Designing a minibinder against a mycobacterial DUF3298 domain-containing protein

The site on this DUF3298 domain-containing protein from Mycobacteriaceae poses a mixed chemical problem. Its strands present hydrophobic side chains alongside glycines and polar groups, and nearby loops carry acidic residues. A binder must cover the greasy surface while making up for the hydrogen bonds to water that buried polar atoms lose.

Target sequence: MDDGELPGGFGSGVTRIGSGVVAGRIVLLWYGKGAAHPNQSLGTVVIATHTATPITVDDLYQDRAAAQARLRTLLPQLDTSGRLNESAVSGEDIDANWLPTSSGLEVYVSVAHVMGDYVVVTVPWDQIADQLRPGMLDVLRAD

Starting binder, 83 residues: KKFSEEKLIDIIAKMAYYLLARFENNPNSKNHMKFSKKQRKKAYKKAAREFVKDFFPDDDDEEETEEIIEEAEEKFEKIEKRR

Predicted structure:
Amino acid sequence: MDDGELPGGFGSGVTRIGSGVVAGRIVLLWYGKGAAHPNQSLGTVVIATHTATPITVDDLYQDRAAAQARLRTLLPQLDTSGRLNESAVSGEDIDANWLPTSSGLEVYVSVAHVMGDYVVVTVPWDQIADQLRPGMLDVLRAD
Amino acid sequence: KKFSEEKLIDIIAKMAYYLLARFENNPNSKNHMKFSKKQRKKAYKKAAREFVKDFFPDDDDEEETEEIIEEAEEKFEKIEKRR
Repeated sequence: MDDGELPGGFGSGVTRIGSGVVAGRIVLLWYGKGAAHPNQSLGTVVIATHTATPITVDDLYQDRAAAQARLRTLLPQLDTSGRLNESAVSGEDIDANWLPTSSGLEVYVSVAHVMGDYVVVTVPWDQIADQLRPGMLDVLRAD
Repeated sequence: KKFSEEKLIDIIAKMAYYLLARFENNPNSKNHMKFSKKQRKKAYKKAAREFVKDFFPDDDDEEETEEIIEEAEEKFEKIEKRR
């Protein structure tokens, strides 16, 4: 396995060091046995600094199903690469890989390898904040 | 300095643990990876080195970097044993 990088320049590293959270991602490039092409594996993690425990999608959203419905509408609209369509965002785990940024919620949508393995879309905070649990936005954005 | 070195070492271990756990615990993902013991250690070292460099950007002492990675690895392995 080697260092990976998603289209758009997204590689491994710490992506946010805030007072409330620390966040990062790992991107690995590997060949499955007998594979014709390498695969890119992505993981993201957001750690609440007070407890050093993860913030998951079940901790993030007040009503995860409602948040997913919002994301299915927003992600194709916000995708500047043009690679997302309704089929790409129809999965049950479209919200599983995410990172907080200063401008919004950065979502990593799994797509076919020919499309780059992941599409990265940032949802401005004002378009998703009402879906977050009370106090969560303040924690995610605390400097 | 938002955090003590001890706190950052704990955070590095937790970040690496939960990231690797996500790769292994999603067998239906097209990117599912099942690590051998050797592969997990390699993946841990790769992740931890990236994180140490980002948390300690002004520190170019390679020996100190390796000590931090090793200390965080002890915490990482402790978490794994509880699993």

All structures and binding effects here are computed estimates that only experiments could confirm. Substitutions are always in the binder, and each variant is compared with the working design, the best so far, which it replaces only if it improves on it.

Problem. What do Leu19 to Ile and Arg22 to Gln, both in the first helix, do to the starting binder?

Solution. The pair is predicted to be beneficial, and this variant becomes the working design. Ile19 keeps leucine's contacts with target Ile26, Gly43, Thr44 and Val45 and adds Arg25. Gln22 retains arginine's hydrogen bonds to target Asn97 and the Thr44 backbone, gives up the Ala96 backbone and settles against Gly43. Binder Asn26 and Asn28 also bond to target Asn97. A branched hydrophobe and a shorter polar side chain may fit these strands more closely, though neither is tested alone.

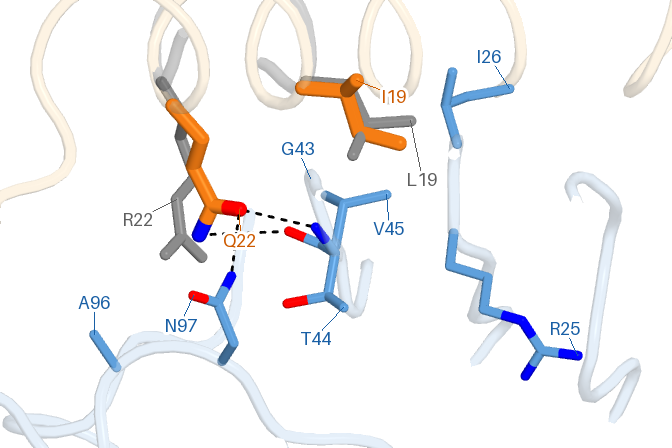
Leu19 to Ile and Arg22 to Gln near target Ile26, Gly43, Thr44 and Asn97, with old side chains gray, new ones orange and target residues blue. Here and below, any dashes link polar atoms that lie close in one sampled model; a bond that most other predictions lack is treated as absent in the text.

Problem. How does the design respond to Lys7 to His and Phe23 to Val, in the same helix?

Solution. This variant is predicted to bind more weakly. Phe23 lies across target Ile26, Leu28, Ser41, Leu42 and Gly43, a patch that valine only grazes and is probably too short to cover. His7 keeps lysine's hydrogen bond to the target Thr49 backbone but loses the one to His50.

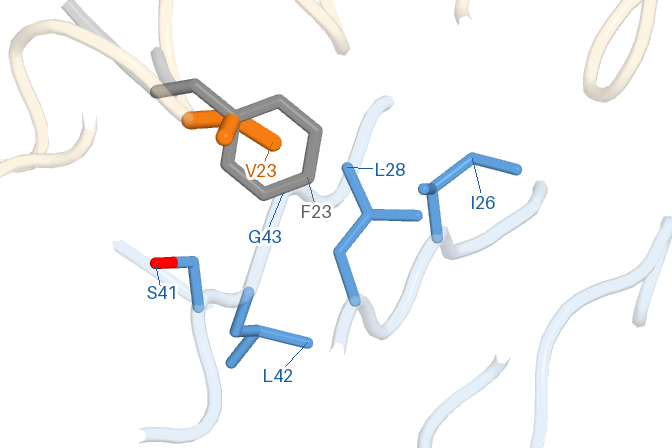
Phe23 to Val, with target Ile26, Leu28, Ser41, Leu42 and Gly43.

Problem. What follows from Ser29 to Asn in the first helix and Phe51 to Leu in the second?

Solution. The combination is predicted to be harmful. Where serine scarcely reaches target Tyr118, Asn29 hydrogen-bonds to it and to the Leu42 backbone. However, Phe51 covers target Gly13, Val14 and Ile26, and leucine retains only Val14. The lost ring surface may outweigh the polar gains.

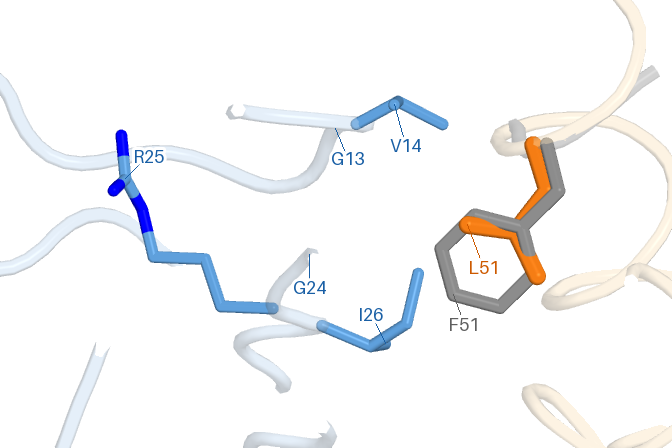
Phe51 to Leu, with target Gly13, Val14 and Ile26.

Problem. How do Ala47 to Ile and Phe55 to Tyr fare in the second helix?

Solution. The variant is much less likely to bind, by the model. Ile47 touches target Ile26, as alanine does. Phe55 rests on target Val14, Ile17 and Val22, whereas tyrosine keeps only Ile17. Binder Gln22 and Asn26 also lose their bonds to target Asn97. A hydroxyl may suit the hydrophobic patch poorly, or the bulkier Ile47 may displace the helix.

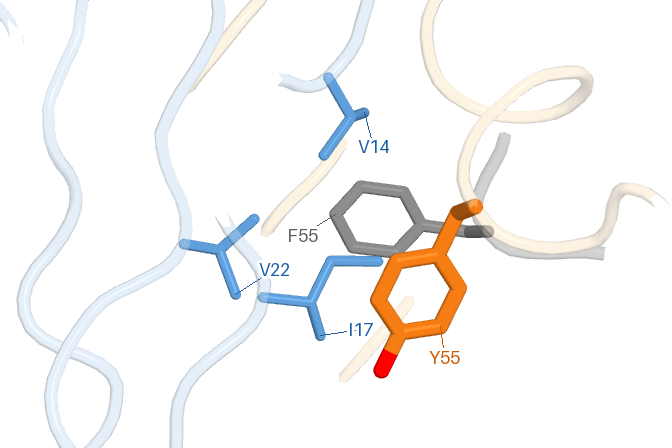
Phe55 to Tyr, with target Val14, Ile17 and Val22.

Problem. What is the effect of Lys7 to Glu with Lys30 to Leu?

Solution. Together they are predicted to be neutral. Glu7 forfeits lysine's bonds to the target Thr49 and His50 backbone. Leu30 gives up a salt bridge to target Asp117 and a bond to the Val111 backbone. Both lysines seem dispensable, perhaps because water competes well for such polar contacts.

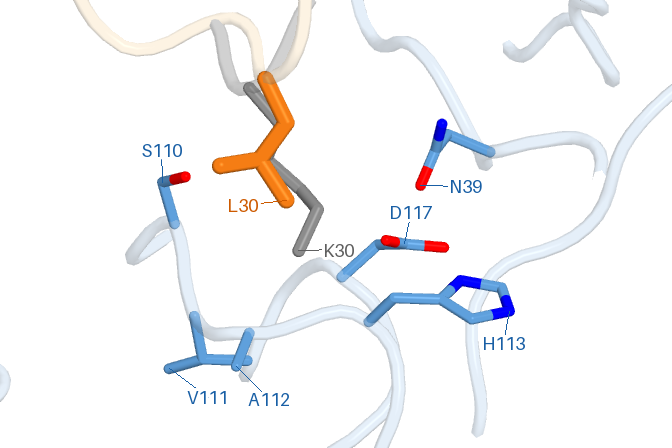
Lys30 to Leu, with target Ser110, Val111, Ala112 and Asp117.

Problem. What happens with Lys2 to Arg in the opening loop and Phe55 to Trp?

Solution. The predicted effect is deleterious. Arg2 preserves the hydrogen bond to the target Ile17 backbone and adds contact with Gly18. Trp55 stays on target Ile17 and Val22 but leaves Val14, while binder Asn26 and Asn28 lose target Asn97. As with tyrosine, a larger ring may sit less well here than phenylalanine.

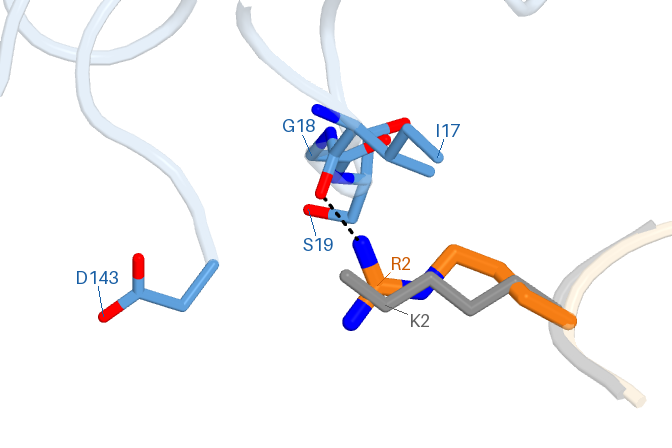
Lys2 to Arg, with target Ile17, Gly18, Ser19 and Asp143.

Problem. Does exchanging Ser29 to Asp and Asp54 to Asn matter?

Solution. The exchange is predicted to be harmless, with no clear gain. Asp29 turns a glancing contact with target Tyr118 into a hydrogen bond, although binder Asn28 loses its own bonds. Asn54, like aspartate, touches target Val14 and bonds to its backbone, suggesting that this contact needs no charge.

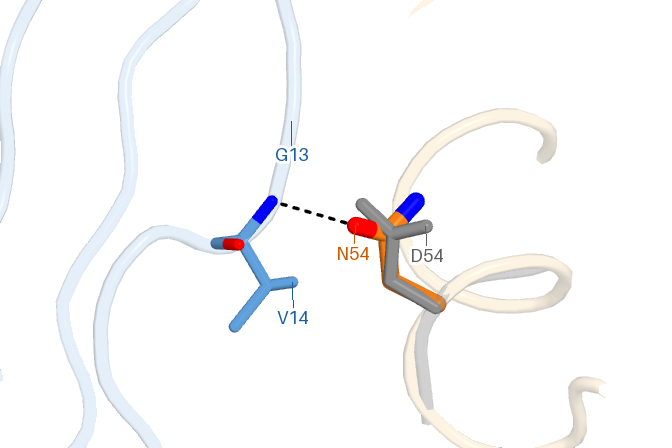
Asp54 to Asn, with target Gly13 and Val14.

Problem. What comes of Gln22 to Leu with Phe35 to Leu, in the loop between the helices?

Solution. Binding is predicted to be far weaker. Leucine cannot make the Gln22 side chain's hydrogen bonds to target Asn97 and the Thr44 backbone, and binder Asn26 and Asn28 lose Asn97 too. Leu35 largely withdraws from target Met1, against which phenylalanine rests. The broken polar network is a plausible cause, but either substitution could contribute.

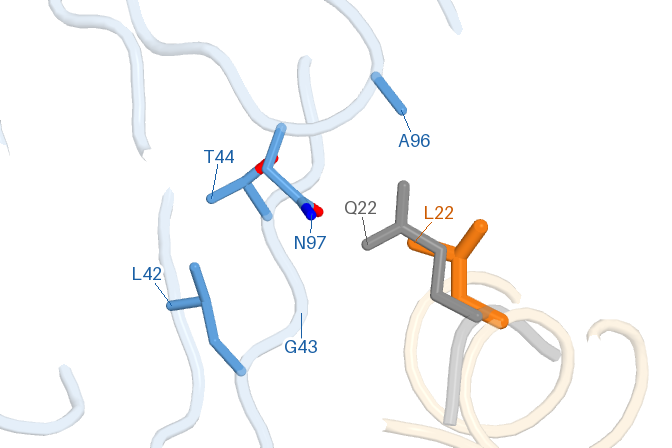
Gln22 to Leu, with target Gly43, Thr44, Ala96 and Asn97.

Problem. Where do Asn28 to Lys and the loop substitution His32 to Asn leave the design?

Solution. Predicted binding is about the same. Lys28 finds no lasting partner in place of asparagine's bonds to target Asn97 and the Tyr108 backbone, and neither residue at position 32 holds a steady contact. Binder Gln22 and Asn26 also release target Asn97, so those bonds appear not to be essential.

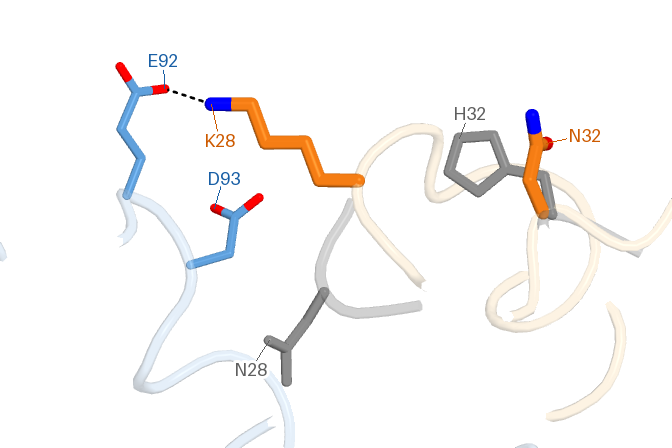
Asn28 to Lys and His32 to Asn, with target Glu92 and Asp93 and the old binder overlaid on the new pose.

Problem. How does the binder take Phe3 to Leu in the opening loop and Lys46 to Pro in the second helix?

Solution. The pair is predicted to be strongly deleterious. Leu3 keeps target Thr49 but loses Val22. Pro46 abandons lysine's salt bridge to target Asp3 and its contacts with Met1, Asp2 and Leu28. Proline also lacks the backbone hydrogen that helices rely on, so distortion may add to the damage.

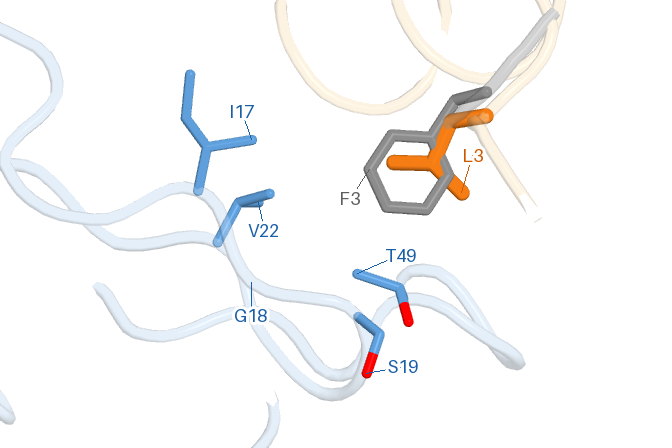
Phe3 to Leu, with target Ile17, Val22 and Thr49.

Problem. What do Asn28 to Glu and Lys30 to Ile do?

Solution. By the model, this variant is about as likely to bind as the working design. Glu28 trades asparagine's hydrogen bonds for a place near the like-charged target Asp93, and Ile30 loses lysine's hold on target Val111 and Asp117. These changes look unfavorable, so the contacts do not explain the result, though both positions have tolerated substitution before.

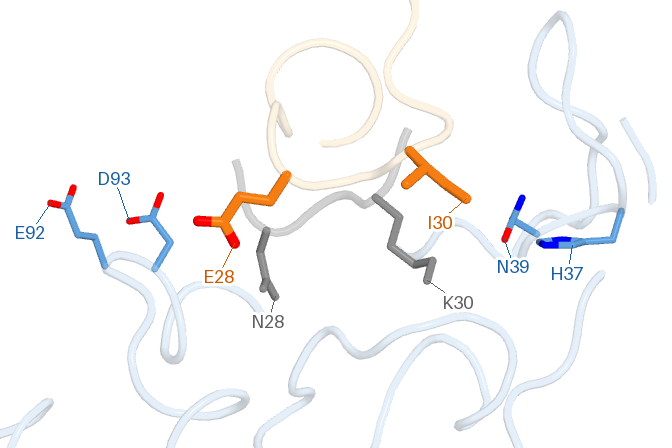
Asn28 to Glu and Lys30 to Ile, with target His37, Asn39, Glu92 and Asp93 and the old binder overlaid on the new pose.

Problem. What results from Lys30 to Glu with Phe51 to Trp?

Solution. Weaker binding is predicted. Glu30 loses the salt bridge to target Asp117, whose charge it now shares. Trp51 keeps phenylalanine's contacts and adds a bond to the target Arg25 backbone, yet binder Met15 leaves target Ala23 and binder Gln22 leaves Gly43. Since losing that salt bridge is tolerated elsewhere, the new negative charge or the larger ring is the likelier cause.

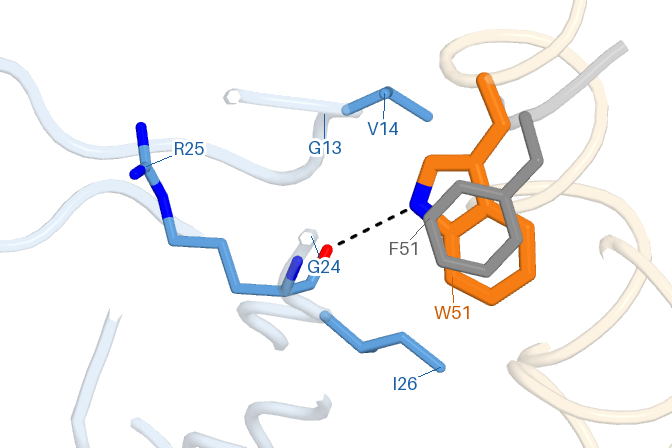
Phe51 to Trp, with target Gly13, Val14, Arg25 and Ile26.

Problem. How do Gln22 to Asn and Lys30 to His compare with the working design?

Solution. They are predicted to be neutral. Asn22 no longer bonds to target Asn97 but keeps Gly43 and the Thr44 backbone bond, which leucine loses. His30 replaces the salt bridge to target Asp117 with a hydrogen bond. A shorter amide seems adequate at position 22, perhaps because it can still bond to the backbone.

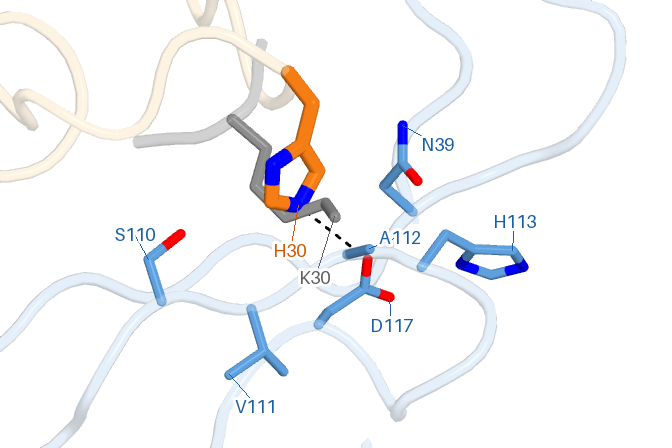
Lys30 to His, with target Ser110, Val111 and Asp117.

Problem. What about Phe23 to Gln, with Ala43 to Ile in the second helix?

Solution. This variant is less likely to bind, by the model. Gln23 hydrogen-bonds to target Ser41 and stays against Leu42 and Gly43, but leaves Ile26 and Leu28. Ile43 keeps alanine's contact with target Met1 and adds Leu28. As with valine, position 23 may cover too little of the patch.

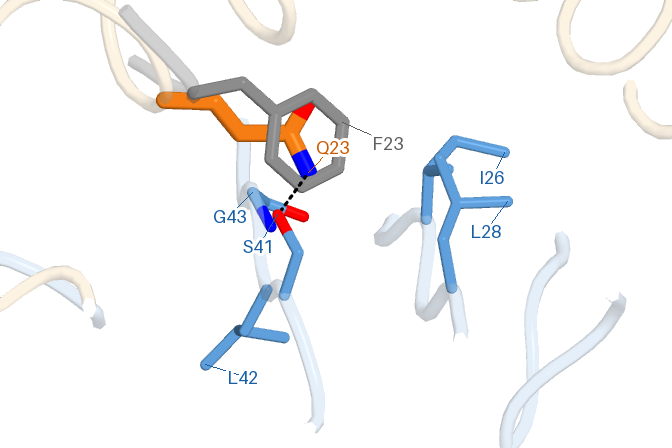
Phe23 to Gln, with target Ile26, Leu28, Ser41, Leu42 and Gly43.

Problem. What is the outcome of Phe23 to His with Glu24 to Ala?

Solution. The pair is predicted to be very harmful. His23 keeps most of phenylalanine's packing, except on target Ile26, and bonds to the Ile26 and Gly43 backbone. Position 24 has no steady target contact before or after. Binder Asn26 and Asn28 lose target Asn97, but that is tolerated elsewhere, so the contacts leave this large drop unexplained.

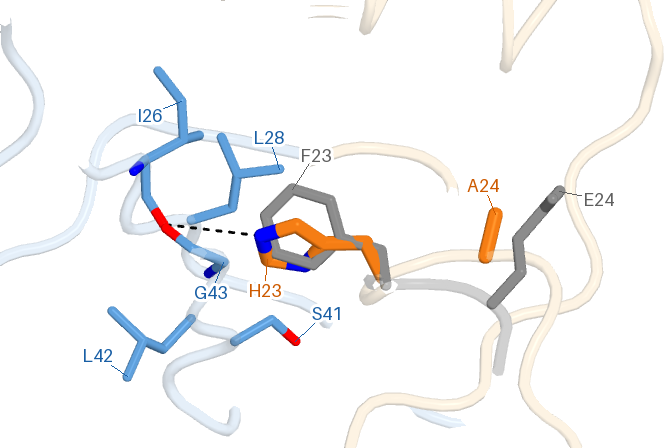
Phe23 to His and Glu24 to Ala, with target Ile26, Leu28, Ser41, Leu42 and Gly43.

Problem. What is the outcome of Phe23 to His with Pro27 to His?

Solution. This variant is predicted to bind more tightly and becomes the working design. His23 now keeps all of phenylalanine's packing, including target Ile26, and bonds to Ser41 and the Ile26 and Gly43 backbone. Pro27 touches target Asp93, whereas His27 lies against Trp30 and Ser41 and bonds to the latter. Replacing proline may let the helix seat His23 better, or His27 may supply the gain itself. Histidine at position 23 evidently guarantees nothing alone.

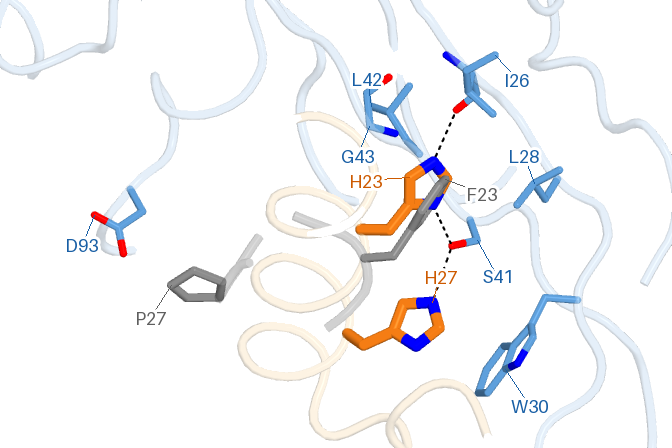
Phe23 to His and Pro27 to His, with target Ile26, Leu28, Trp30, Ser41, Gly43 and Asp93.

This last variant is the best overall. It carries Leu19 to Ile, Arg22 to Gln, Phe23 to His and Pro27 to His, has a confidently modelled interface, and is far more likely to bind than the starting design, by the model.

Final binder: KKFSEEKLIDIIAKMAYYILAQHENNHNSKNHMKFSKKQRKKAYKKAAREFVKDFFPDDDDEEETEEIIEEAEEKFEKIEKRR

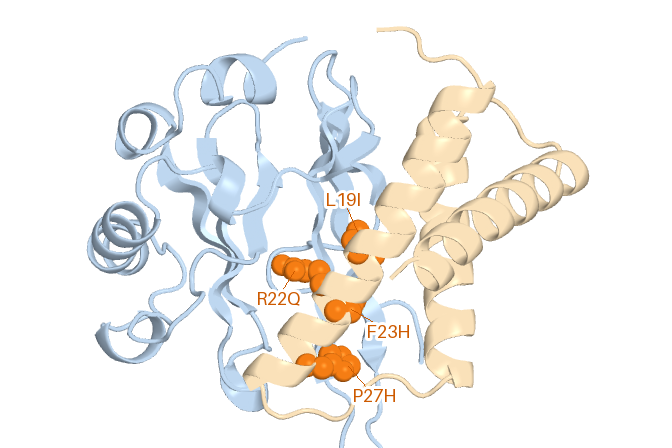
The whole final complex, with the target pale blue, the binder pale orange and side chains that differ from the start as orange spheres.

Although the substitutions all come in pairs, the predictions favor a recognizable pattern. At the center, they favor hydrophobic Ile19 over target Ile26 and Val45, and a polar side chain at position 22 that can bond to the target backbone at Thr44 or Ala96. Position 23 seems to need a ring spanning target Ile26 to Leu28 and Ser41 to Gly43, either phenylalanine or histidine accompanied by His27, which reaches target Trp30. Phenylalanines at binder positions 51 and 55 suit the patch around target Val14, Ile17 and Val22. Binder positions 7, 28, 30 and 32 appear more forgiving.

The predictions argue against leucine at position 22, valine or glutamine at 23, resizing the rings at 51 and 55, and proline at 46, and they counsel care in trimming Phe3 or Phe35 or removing Glu24. They favor added hydrogen bonds only where the packing around them survives.